Redesigning an antibody against a TipAS domain protein

The target is the TipAS antibiotic-recognition domain-containing protein of Terrisporobacter petrolearius: MLEECNSIFQELTDNMGSGAESQVIQELLIKWHQSLQYFYEPSLEVLRGLGKIYSYDPEFRKVFEAIDPELPNFPQSSINCYVDELEMRWLESQYEVLQE

The starting antibody Fv, numbered sequentially along each chain: VH: EVQLVESGAEVKKPGASVKVSCKASGYISRVAIMHWVRQAPGQRLEWMGWILFGFGDTKYSQKFQDRVTITRDTSASTAYMELSSLRSEDTAIYYCARALDPDNPFNPFSHIHVLAYWGQGTLVTVSS VL: QSALTQPASVSGSPGQSITISCTGTSSFNLDKKPVSWFQQHPGKAPKLMLYDVSKRPSGVSSRFSGSKSGNTASLTISGLQAEDEADYYCSSDAGSGRVVFGGGTKLTVL

Backbone model:
């Protein structure tokens, strides 16, 4: 689990050029989410909050700024896209239940 | 160094509630996990639950979930545990504990189960 | 009922090594789970001695070591000293973010 998390982080940084909404980034975020779930299933609000922490917490932010000034917003942007998709799928599942 | 200071001893009657506080020294991370554990006289440690400090998410032991509420005040760096409908068997020392910081900050839950720093304990006595 | 079983007491002489066991039940298997160990002196809060089976926090003596084989974790204390006399608890991940403690073991140094 820890080794998977380190590999996922490295792949995220290697593929940031594909964009926050890209399939490669979103698939990496699925793996990241699964690594958290091993210990505890976080709420969608916690997932968004982690994205905000990674982009705006001074210790995280300065690491990303040193690489590229546009990079610090990437974790929040990509995780928000991911969580938006999860919410859409949840809403779709509720709609199907209501029609039955 | 992380230090946790709990509120003072309490004496309560059966049926009452008690609220114990746990103040952390200095800054406490939004992803810090604060546990509550109790120990009746001469008895084993019993895990009661935890709170994800910055977000307020909680997890409770099945034994206590109907009577325990864990909250926090982020501006005061303080967690609280409230136990309702007290009985004499609730007489115990109540500890707060902070989980060990994660090795990898991108997985803040990896040490959720590692209770690394403990408060001094709060004695709650329930008697008629 | 406890998901983790520990002997009620163990004893040893100064300078010896002793081992305290922590065993899961038939319904709770430790084999793929983390284990922490705590020392508790009378009237004091527990102190974390080991986590993730065998890792020592800063400031804990190398006399304390941990291992796990199958459904049983072990705490080994080498070179026993009088101050090692205390209660010892194991704990583990009970699933879904929950925590469980063993029943505790009283170590007496004779």
């Amino acid at each position: 689990m820890l080794e998977e998390c380190n590999s996922i982080f490295q792949e995220l940084t290697d593929n940031m050029g594909s964009g926050a909404e890209s399939q490669v980034i979103q698939e990496l975020l699925i793996k990241w989410h699964q690594s958290l779930q091993y210990f505890y299933e976080p709420s969608l609000e916690v997932l968004r909050g982690l994205g905000k922490i990674y982009s705006y917490d001074p210790e995280f932010r300065k690491v990303f700024e040193a690489i590229d000034p546009e990079l610090p917003n990437f974790p929040q942007s990509s995780i928000n896209c991911y969580v938006d998709e999860l919410e859409m799928r949840w809403l779709e599942s509720q709609y199907e239940v209501l029609q039955e | 160094e992380v230090q946790l200071v709990e509120s003072g001893a309490e004496v309560k009657k059966p049926g009452a509630s008690v609220k114990v506080s746990c103040k952390a020294s200095g800054y406490i991370s939004r992803v810090a996990i604060m546990h509550w554990v109790r120990q009746a006289p001469g008895q084993r440690l019993e895990w009661m639950g935890w709170i994800l400090f910055g977000f307020g998410d909680t997890k409770y032991s099945q034994k206590f979930q109907d009577r325990v509420t864990i909250t926090r005040d982020t501006s005061a760096s303080t967690a609280y545990m409230e136990l309702s409908s007290l009985r004499s068997e609730d007489t115990a020392i109540y500890y707060c504990a902070r989980a060990l910081d994660p090795d990898n900050p991108f997985n803040p839950f990896s040490h959720i189960h590692v209770l690394a720093y403990w408060g001094q304990g709060t004695l709650v006595t329930v008697s008629s | 009922q406890s998901a983790l079983t520990q002997p009620a007491s163990v004893s040893g002489s100064p300078g010896q090594s002793i081992t305290i066991s922590c065993t899961g039940t038939s319904s709770f298997n430790l084999d793929k789970k983390p284990v922490s160990w705590f020392q508790q002196h009378p009237g004091k809060a527990p102190k974390l001695m080991l986590y993730d089976v065998s890792k020592r926090p800063s400031g804990v003596s190398s006399r304390f070591s941990g291992s796990k084989s199958g459904n049983t974790a072990s705490l080994t204390i080498s070179g026993l000293q009088a101050e090692d006399e205390a209660d010892y608890y194991c704990s583990s991940d009970a699933g879904s973010g929950r925590v469980v403690f063993g029943g505790g073991t009283k170590l007496t140094v004779l």

All structures and binding effects described here are predicted by computation, and none has been measured.

1. VH Val31Tyr, in CDR-H1, is predicted to impair binding relative to the starting antibody, our initial parent sequence. Valine grazes target Leu50 and Ile53, whereas tyrosine makes no lasting contact. The larger ring may not fit where the compact valine sits, and it is discarded.

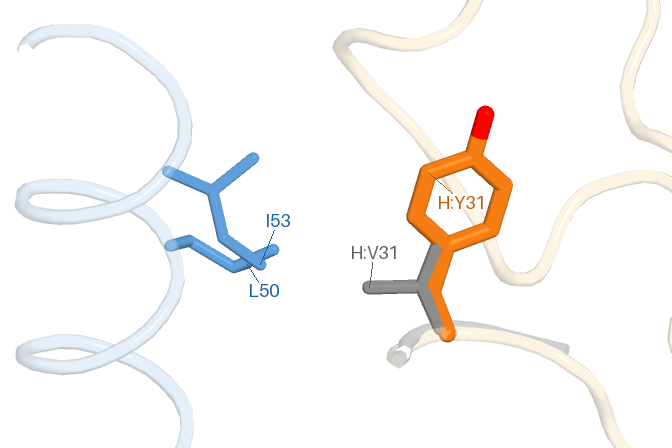
VH Val31Tyr near target Leu50 and Ile53, with the old side chain in gray, the new one in orange and target residues in blue. Here and below, any dashes link polar atoms that lie close in one sampled model; a bond that most other predictions lack is treated as absent in the text.

2. VH Asp103Pro and Pro105Tyr in CDR-H3, with VL Lys32Trp in CDR-L1, are predicted to be tolerated. Pro103 sits more firmly against target Leu2. Tyr105 keeps the contact with target Phe60 and adds Val63, but loses a backbone hydrogen bond to target Tyr54. VL Trp32, like the lysine, only brushes target Tyr38. Gains and losses may cancel, and the parent sequence stays.

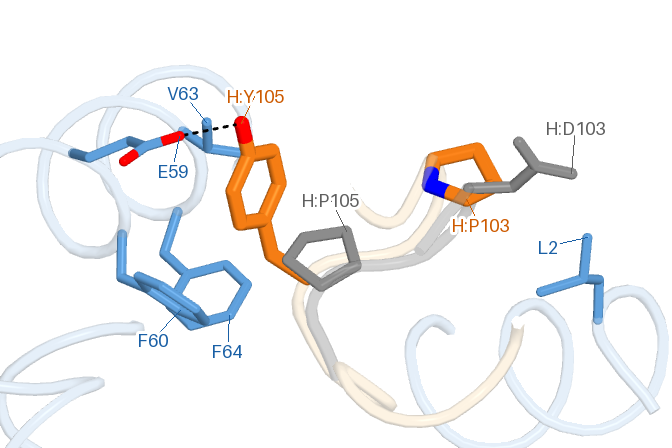
VH Pro105Tyr and Asp103Pro with target Leu2, Phe60 and Val63.

3. VL Asn29Ile is predicted to leave binding essentially unchanged. Neither side chain at this CDR-L1 position holds a steady contact with the target, which probably explains the indifference. The replacement is not kept.

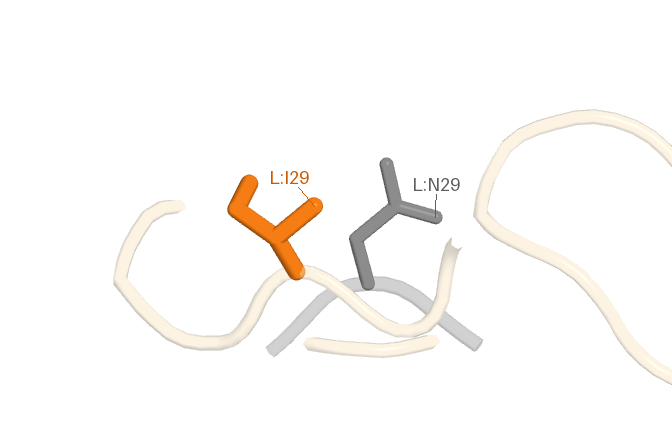
VL Asn29Ile, with no target residue close enough to be drawn.

4. The design with VH Arg30Tyr, Asn107Met and Phe109Val is expected to be a weaker binder. Tyr30 settles against target Ile53, but Met107 cannot make the asparagine's hydrogen bond to the backbone of target Ser35. Val109 touches target Phe39 and Tyr40 while giving up Leu36 and Pro42, and VH Lys59 leaves target Tyr40. Either CDR-H3 replacement could be responsible, and all three are dropped.

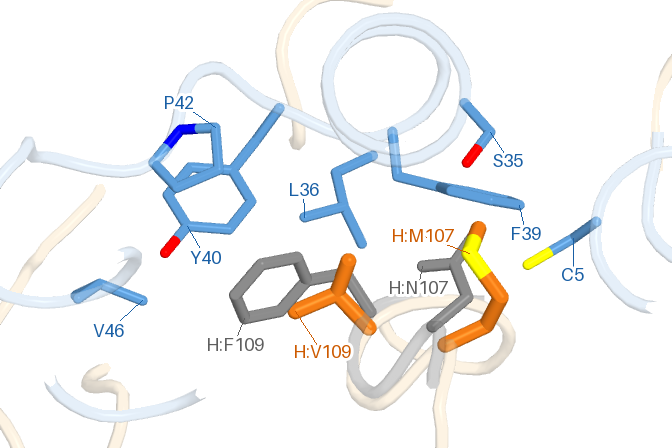
VH Asn107Met and Phe109Val among target Ser35, Leu36, Phe39, Tyr40 and Pro42.

5. VH Arg30Trp on its own is predicted to bind about as well as the parent sequence, which is retained. Tryptophan offers a broad nonpolar face, but in this design it only skims target Ile53, as the arginine does.

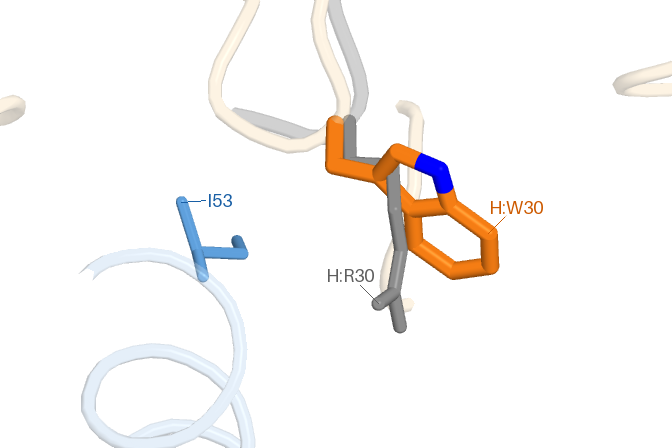
VH Arg30Trp beside target Ile53.

6. Combining VH Arg30Trp and Asp57Glu with VL Asp93Leu is predicted to improve binding. Trp30 now rests on target Ile53. In CDR-H2, Glu57 preserves the hydrogen bonds to target Tyr40 and Ser43; being longer, it also bonds to the Ser43 backbone and lies against Tyr40 and Val46. In CDR-L3, Leu93 replaces an unengaged charge with a nonpolar contact on target Phe39, which VH Phe109 and Ile112 also pick up. Since Trp30 alone is neutral, the gain probably needs at least one of the other replacements. This design becomes the parent sequence.

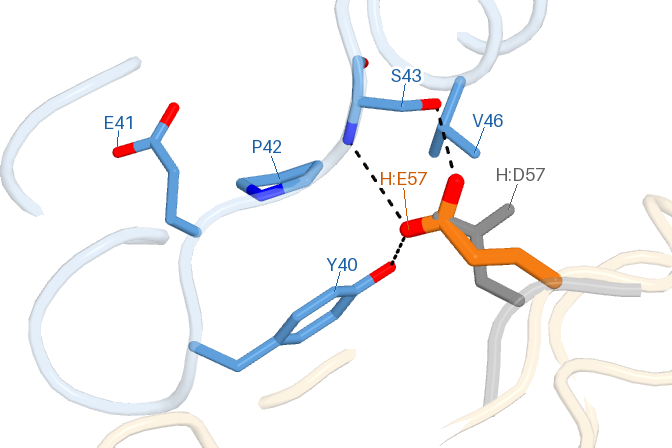
VH Asp57Glu with target Tyr40, Ser43 and Val46.

7. With VL Asn29Ile, Pro34Leu and Ser96Asn, the antibody is expected to be a stronger binder. Ile29 still has no steady partner. Leu34 leans on target Phe39, where proline merely approached Tyr38. Asn96 hydrogen-bonds to the backbone of target Glu41, where serine only grazed Phe39 and Tyr40. VL Lys32 also settles against target Tyr38, and VH Phe55 reaches target Leu50. A closer light-chain fit along this stretch is a plausible cause, though no single replacement can be credited. All three enter the parent sequence.

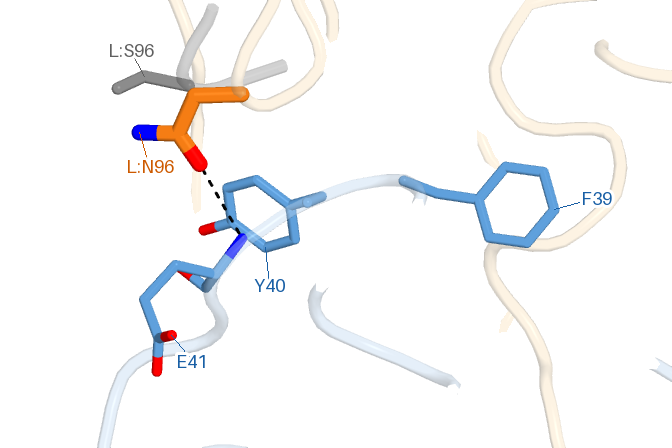
VL Ser96Asn beside target Phe39, Tyr40 and Glu41.

8. VH Ile112Val, in CDR-H3, is predicted to be tolerated but is not adopted. Removing a methyl group loosens the contact with target Phe39. Several other antibody residues touch that ring, so this contact may be dispensable.

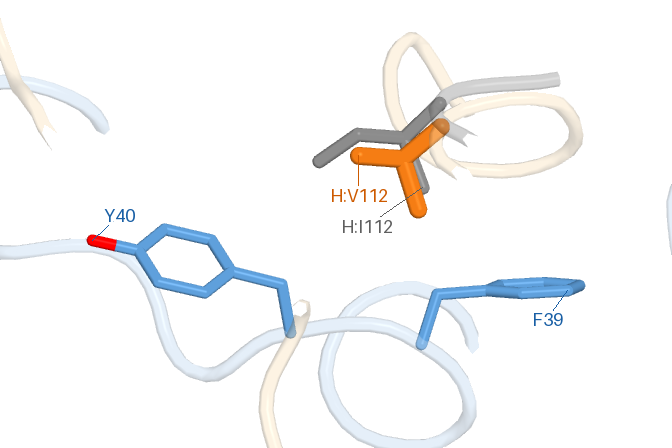
VH Ile112Val near target Phe39 and Tyr40.

9. VH Phe106Tyr and Ile112Phe with VL Asn96Leu make little predicted difference to binding. Tyr106 retains target Phe9 and the backbone hydrogen bonds to target Trp32 and Tyr54, and adds packing against Tyr54 and Phe60. Phe112 stays on target Phe39. VL Leu96 trades its hydrogen bond for that same ring, while VL Leu93 loses it and VH Phe55 loses target Leu50. Contacts seem mostly to be redistributed, and the parent sequence stands.

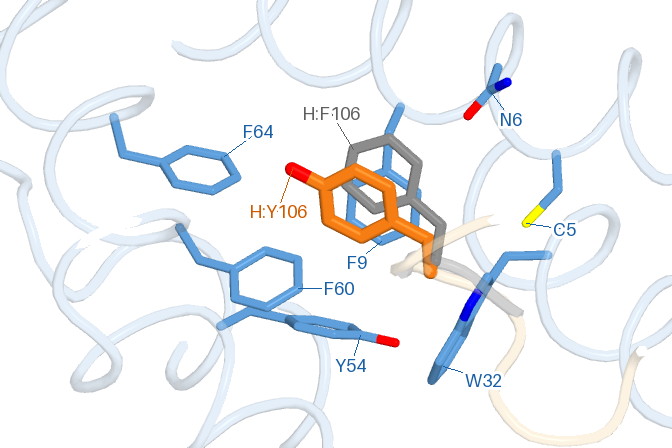
VH Phe106Tyr among target Phe9, Trp32, Tyr54 and Phe60.

10. VH Phe55Gly and Phe106Ile with VL Lys32Leu are predicted to be tolerated. Gly55 gives up target Val46, Gly49, Leu50 and Ile53, and VL Leu32 gives up target Tyr38. However, VH Trp30 now covers target Val46 and Gly49, and VH Phe109 also reaches Val46. Ile106 keeps its backbone hydrogen bonds and touches target Cys5, Phe9 and Val63. Neighbors may be compensating for the missing ring, but with no net gain the design is set aside.

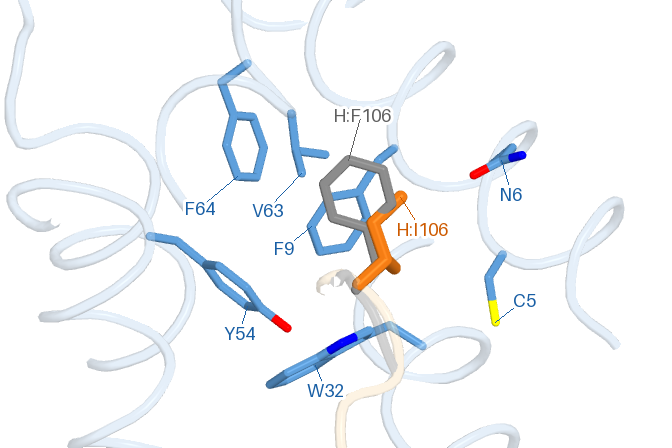
VH Phe106Ile with target Cys5, Phe9, Trp32, Tyr54 and Val63.

11. VH Glu57His is predicted to be damaging. Histidine still hydrogen-bonds to target Tyr40 but loses the bonds to both the side chain and backbone of target Ser43. VH Leu52 and Phe55 also shed nonpolar contacts, and new ones from VH Tyr27 and Trp30 to target Tyr56 and Asp57 do not make up the difference. A carboxylate, able to accept several hydrogen bonds at once, appears better suited here, so glutamate stays.

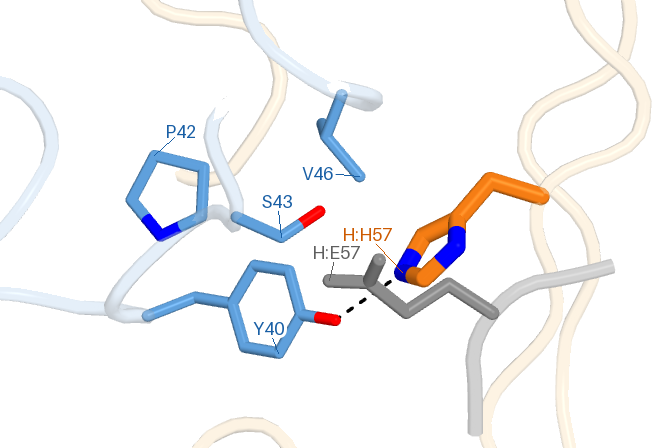
VH Glu57His with target Tyr40, Ser43 and Val46.

12. The design carrying VH Leu52Phe, Phe106Leu and Pro108Gly is predicted to bind worse and is discarded. Phe52 loses the leucine's contact with target Val46, while Leu106 keeps target Phe9 and both backbone hydrogen bonds. Gly108 abandons target Leu50 and barely reaches Leu36. VH Glu57 also loses its bond to the target Ser43 backbone. Exchanging rigid proline for flexible glycine may loosen CDR-H3, although this design does not isolate that effect.

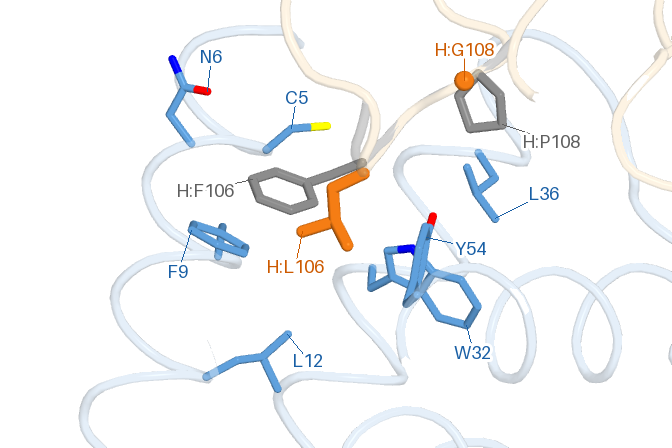
VH Phe106Leu and Pro108Gly with target Phe9, Trp32, Leu36 and Tyr54.

13. VH Tyr27Phe, in CDR-H1, is predicted to be neutral and is not carried forward. Neither ring engages the target steadily, so the hydroxyl seems unimportant. VH Phe55, Lys59 and Asn107 lose some packing, at no evident cost.

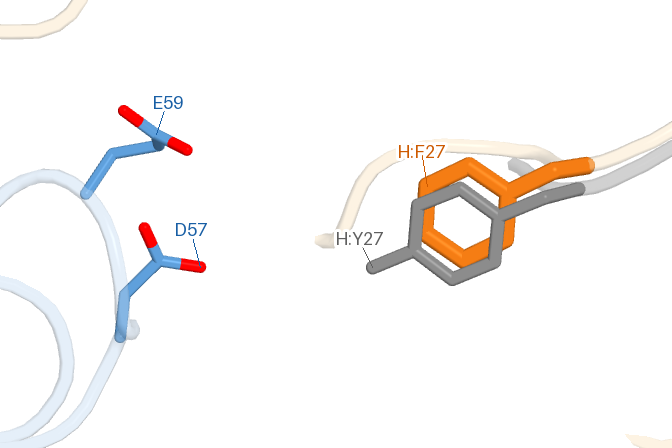
VH Tyr27Phe near target Asp57 and Glu59.

14. VH Leu52Phe alone is predicted to be tolerated. The ring makes only glancing contact with target Val46, while VH Trp30 gains target Leu50. This suggests that the loss in design 12 involves the CDR-H3 replacements. The parent sequence keeps its leucine.

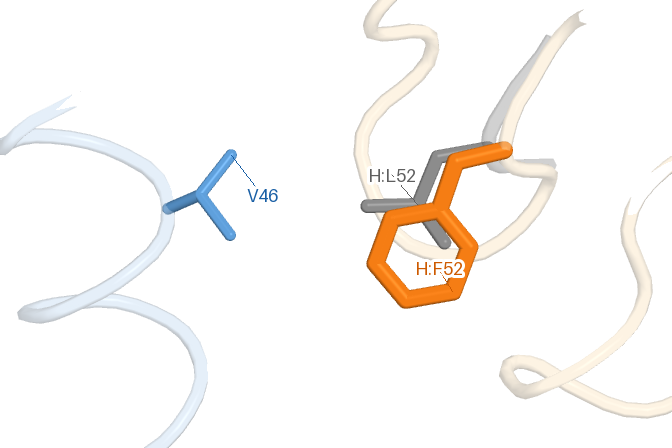
VH Leu52Phe beside target Val46.

15. VH Phe55Arg, Pro108Leu and Phe109Tyr are together predicted to impair binding severely. Arg55 forms a salt bridge with target Glu45 but keeps only Gly49 from the phenylalanine's nonpolar patch. Nearby, VH Glu57 loses its hydrogen bonds to target Ser43, and VH Leu52 leaves target Val46. Leu108 and Tyr109 retain their predecessors' contacts. Because Gly55 is tolerated in design 10, losing the ring is unlikely to be the whole explanation. The new charge may disturb CDR-H2, or the other replacements may distort CDR-H3. None is kept.

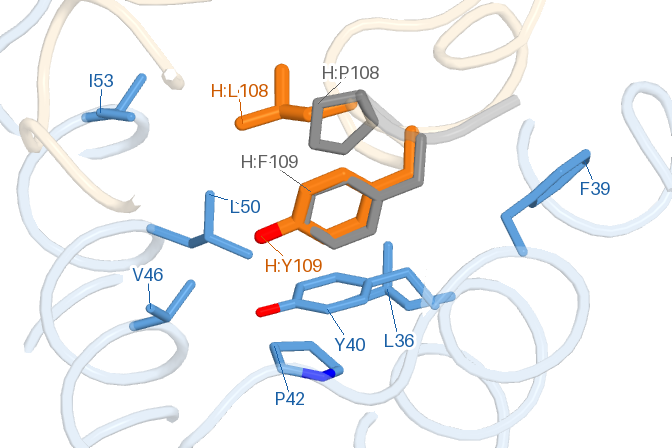
VH Phe109Tyr and Pro108Leu with target Leu36, Phe39, Tyr40, Pro42 and Leu50.

16. For VH Asp103Asn, Phe106Trp and Ser110Thr, predicted binding is about level with the parent sequence, which remains in place. Trp106 preserves the backbone hydrogen bonds and spreads from target Phe9 to Leu12, Trp32, Tyr54 and Phe64. Asn103 and Thr110 both draw back from target Leu2, though Thr110 holds on to Phe39. Filling the aromatic pocket further either adds little or is offset by those losses.

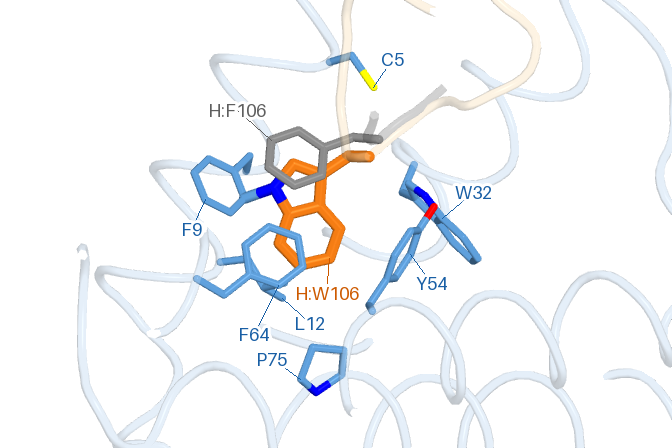
VH Phe106Trp among target Phe9, Leu12, Trp32, Tyr54 and Phe64.

17. VH Asn104Asp, Phe106Tyr and Phe109Asn are predicted to be tolerated. Asp104 shifts its hydrogen bonding from target Leu2 and Asn6 to the backbone of Cys5 and Asn6, and Tyr106 broadens its packing. Asn109 loses target Pro42 but stays against Leu36, Phe39 and Tyr40, bonding to the backbone of Leu36 and Tyr40. Those bonds may substitute for the ring in a way that valine in design 4 cannot. The parent sequence is unchanged.

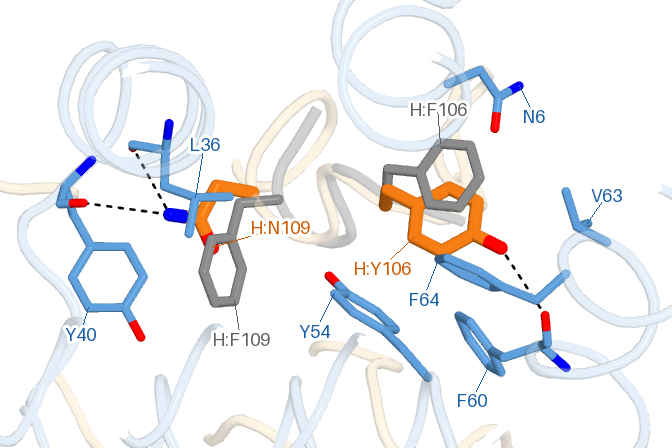
VH Phe106Tyr and Phe109Asn with target Asn6, Leu36, Tyr40, Tyr54 and Phe64.

18. VH Gly54Tyr, in CDR-H2, is predicted to be advantageous. Glycine has no steady contact, whereas the tyrosine ring lies on target Ile53. VH Trp30 gains target Leu50 and Tyr54, and VH Phe109 gains target Val46. In exchange, VH Glu57 and Lys59 lose packing on target Tyr40, and VH Phe106 loses its backbone hydrogen bond to target Tyr54. Fuller coverage of the nonpolar helix face probably outweighs these losses, and the replacement is kept.

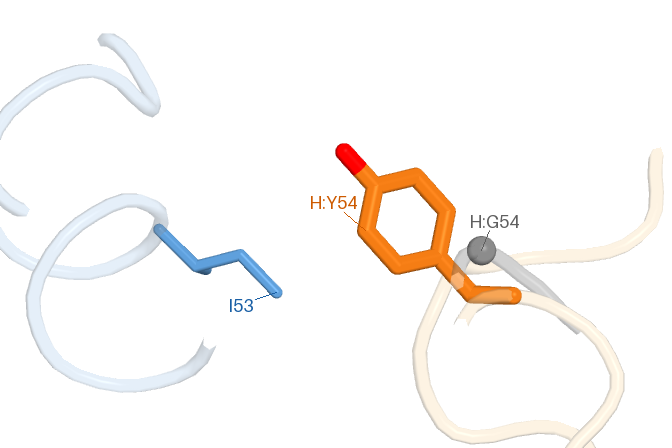
VH Gly54Tyr beside target Ile53.

Design 18 is the best overall. It carries VH Arg30Trp, Gly54Tyr and Asp57Glu with VL Asn29Ile, Pro34Leu, Asp93Leu and Ser96Asn. Its interface is modelled with confidence, and it is predicted to bind far better than the starting antibody.

Final sequence: VH: EVQLVESGAEVKKPGASVKVSCKASGYISWVAIMHWVRQAPGQRLEWMGWILFYFGETKYSQKFQDRVTITRDTSASTAYMELSSLRSEDTAIYYCARALDPDNPFNPFSHIHVLAYWGQGTLVTVSS VL: QSALTQPASVSGSPGQSITISCTGTSSFILDKKLVSWFQQHPGKAPKLMLYDVSKRPSGVSSRFSGSKSGNTASLTISGLQAEDEADYYCSSLAGNGRVVFGGGTKLTVL

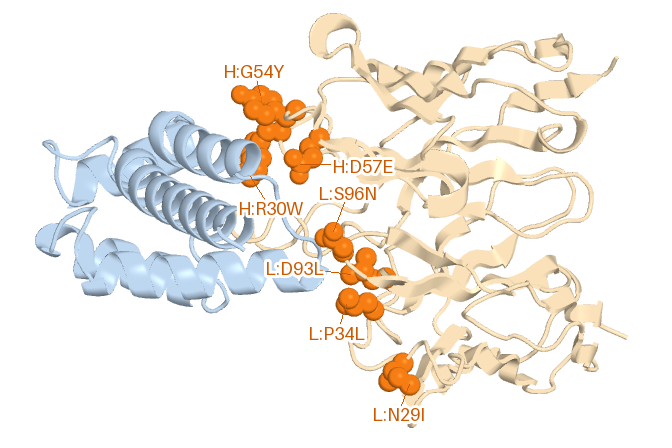
The final complex, with the target in pale blue, the antibody in pale orange and side chains that differ from the start as orange spheres.

The predictions favor a binder that covers the target's nonpolar surfaces while hydrogen-bonding to the stretch from Tyr38 to Ser43. On the helix face formed by target Val46, Gly49, Leu50 and Ile53, they favor aromatics at VH 30 and 54 beside VH Phe55, with the clearest single gain coming from tyrosine at VH 54. Target Tyr40 and Ser43 suit a carboxylate at VH 57, which is glutamate in the best design. Around target Phe39, the favored set is leucine at VL 34 and 93, with VL Asn96 and Gly97 bonding to the target backbone.

CDR-H3 carries much of the remaining interface. VH 106 accepts varied hydrophobic side chains near target Phe9, with no clear reward for extra size. VH 109 can meet target Leu36 and Tyr40 with phenylalanine or, in one combination, a hydrogen-bonding asparagine. VH Asn107 and Pro108 are safest left alone, since every design that changes them is predicted to bind worse, though always alongside other replacements. The predictions also argue against tyrosine at VH 31, histidine at VH 57 and, less certainly, arginine at VH 55, and they show no benefit from lone replacements at positions that do not reach the target.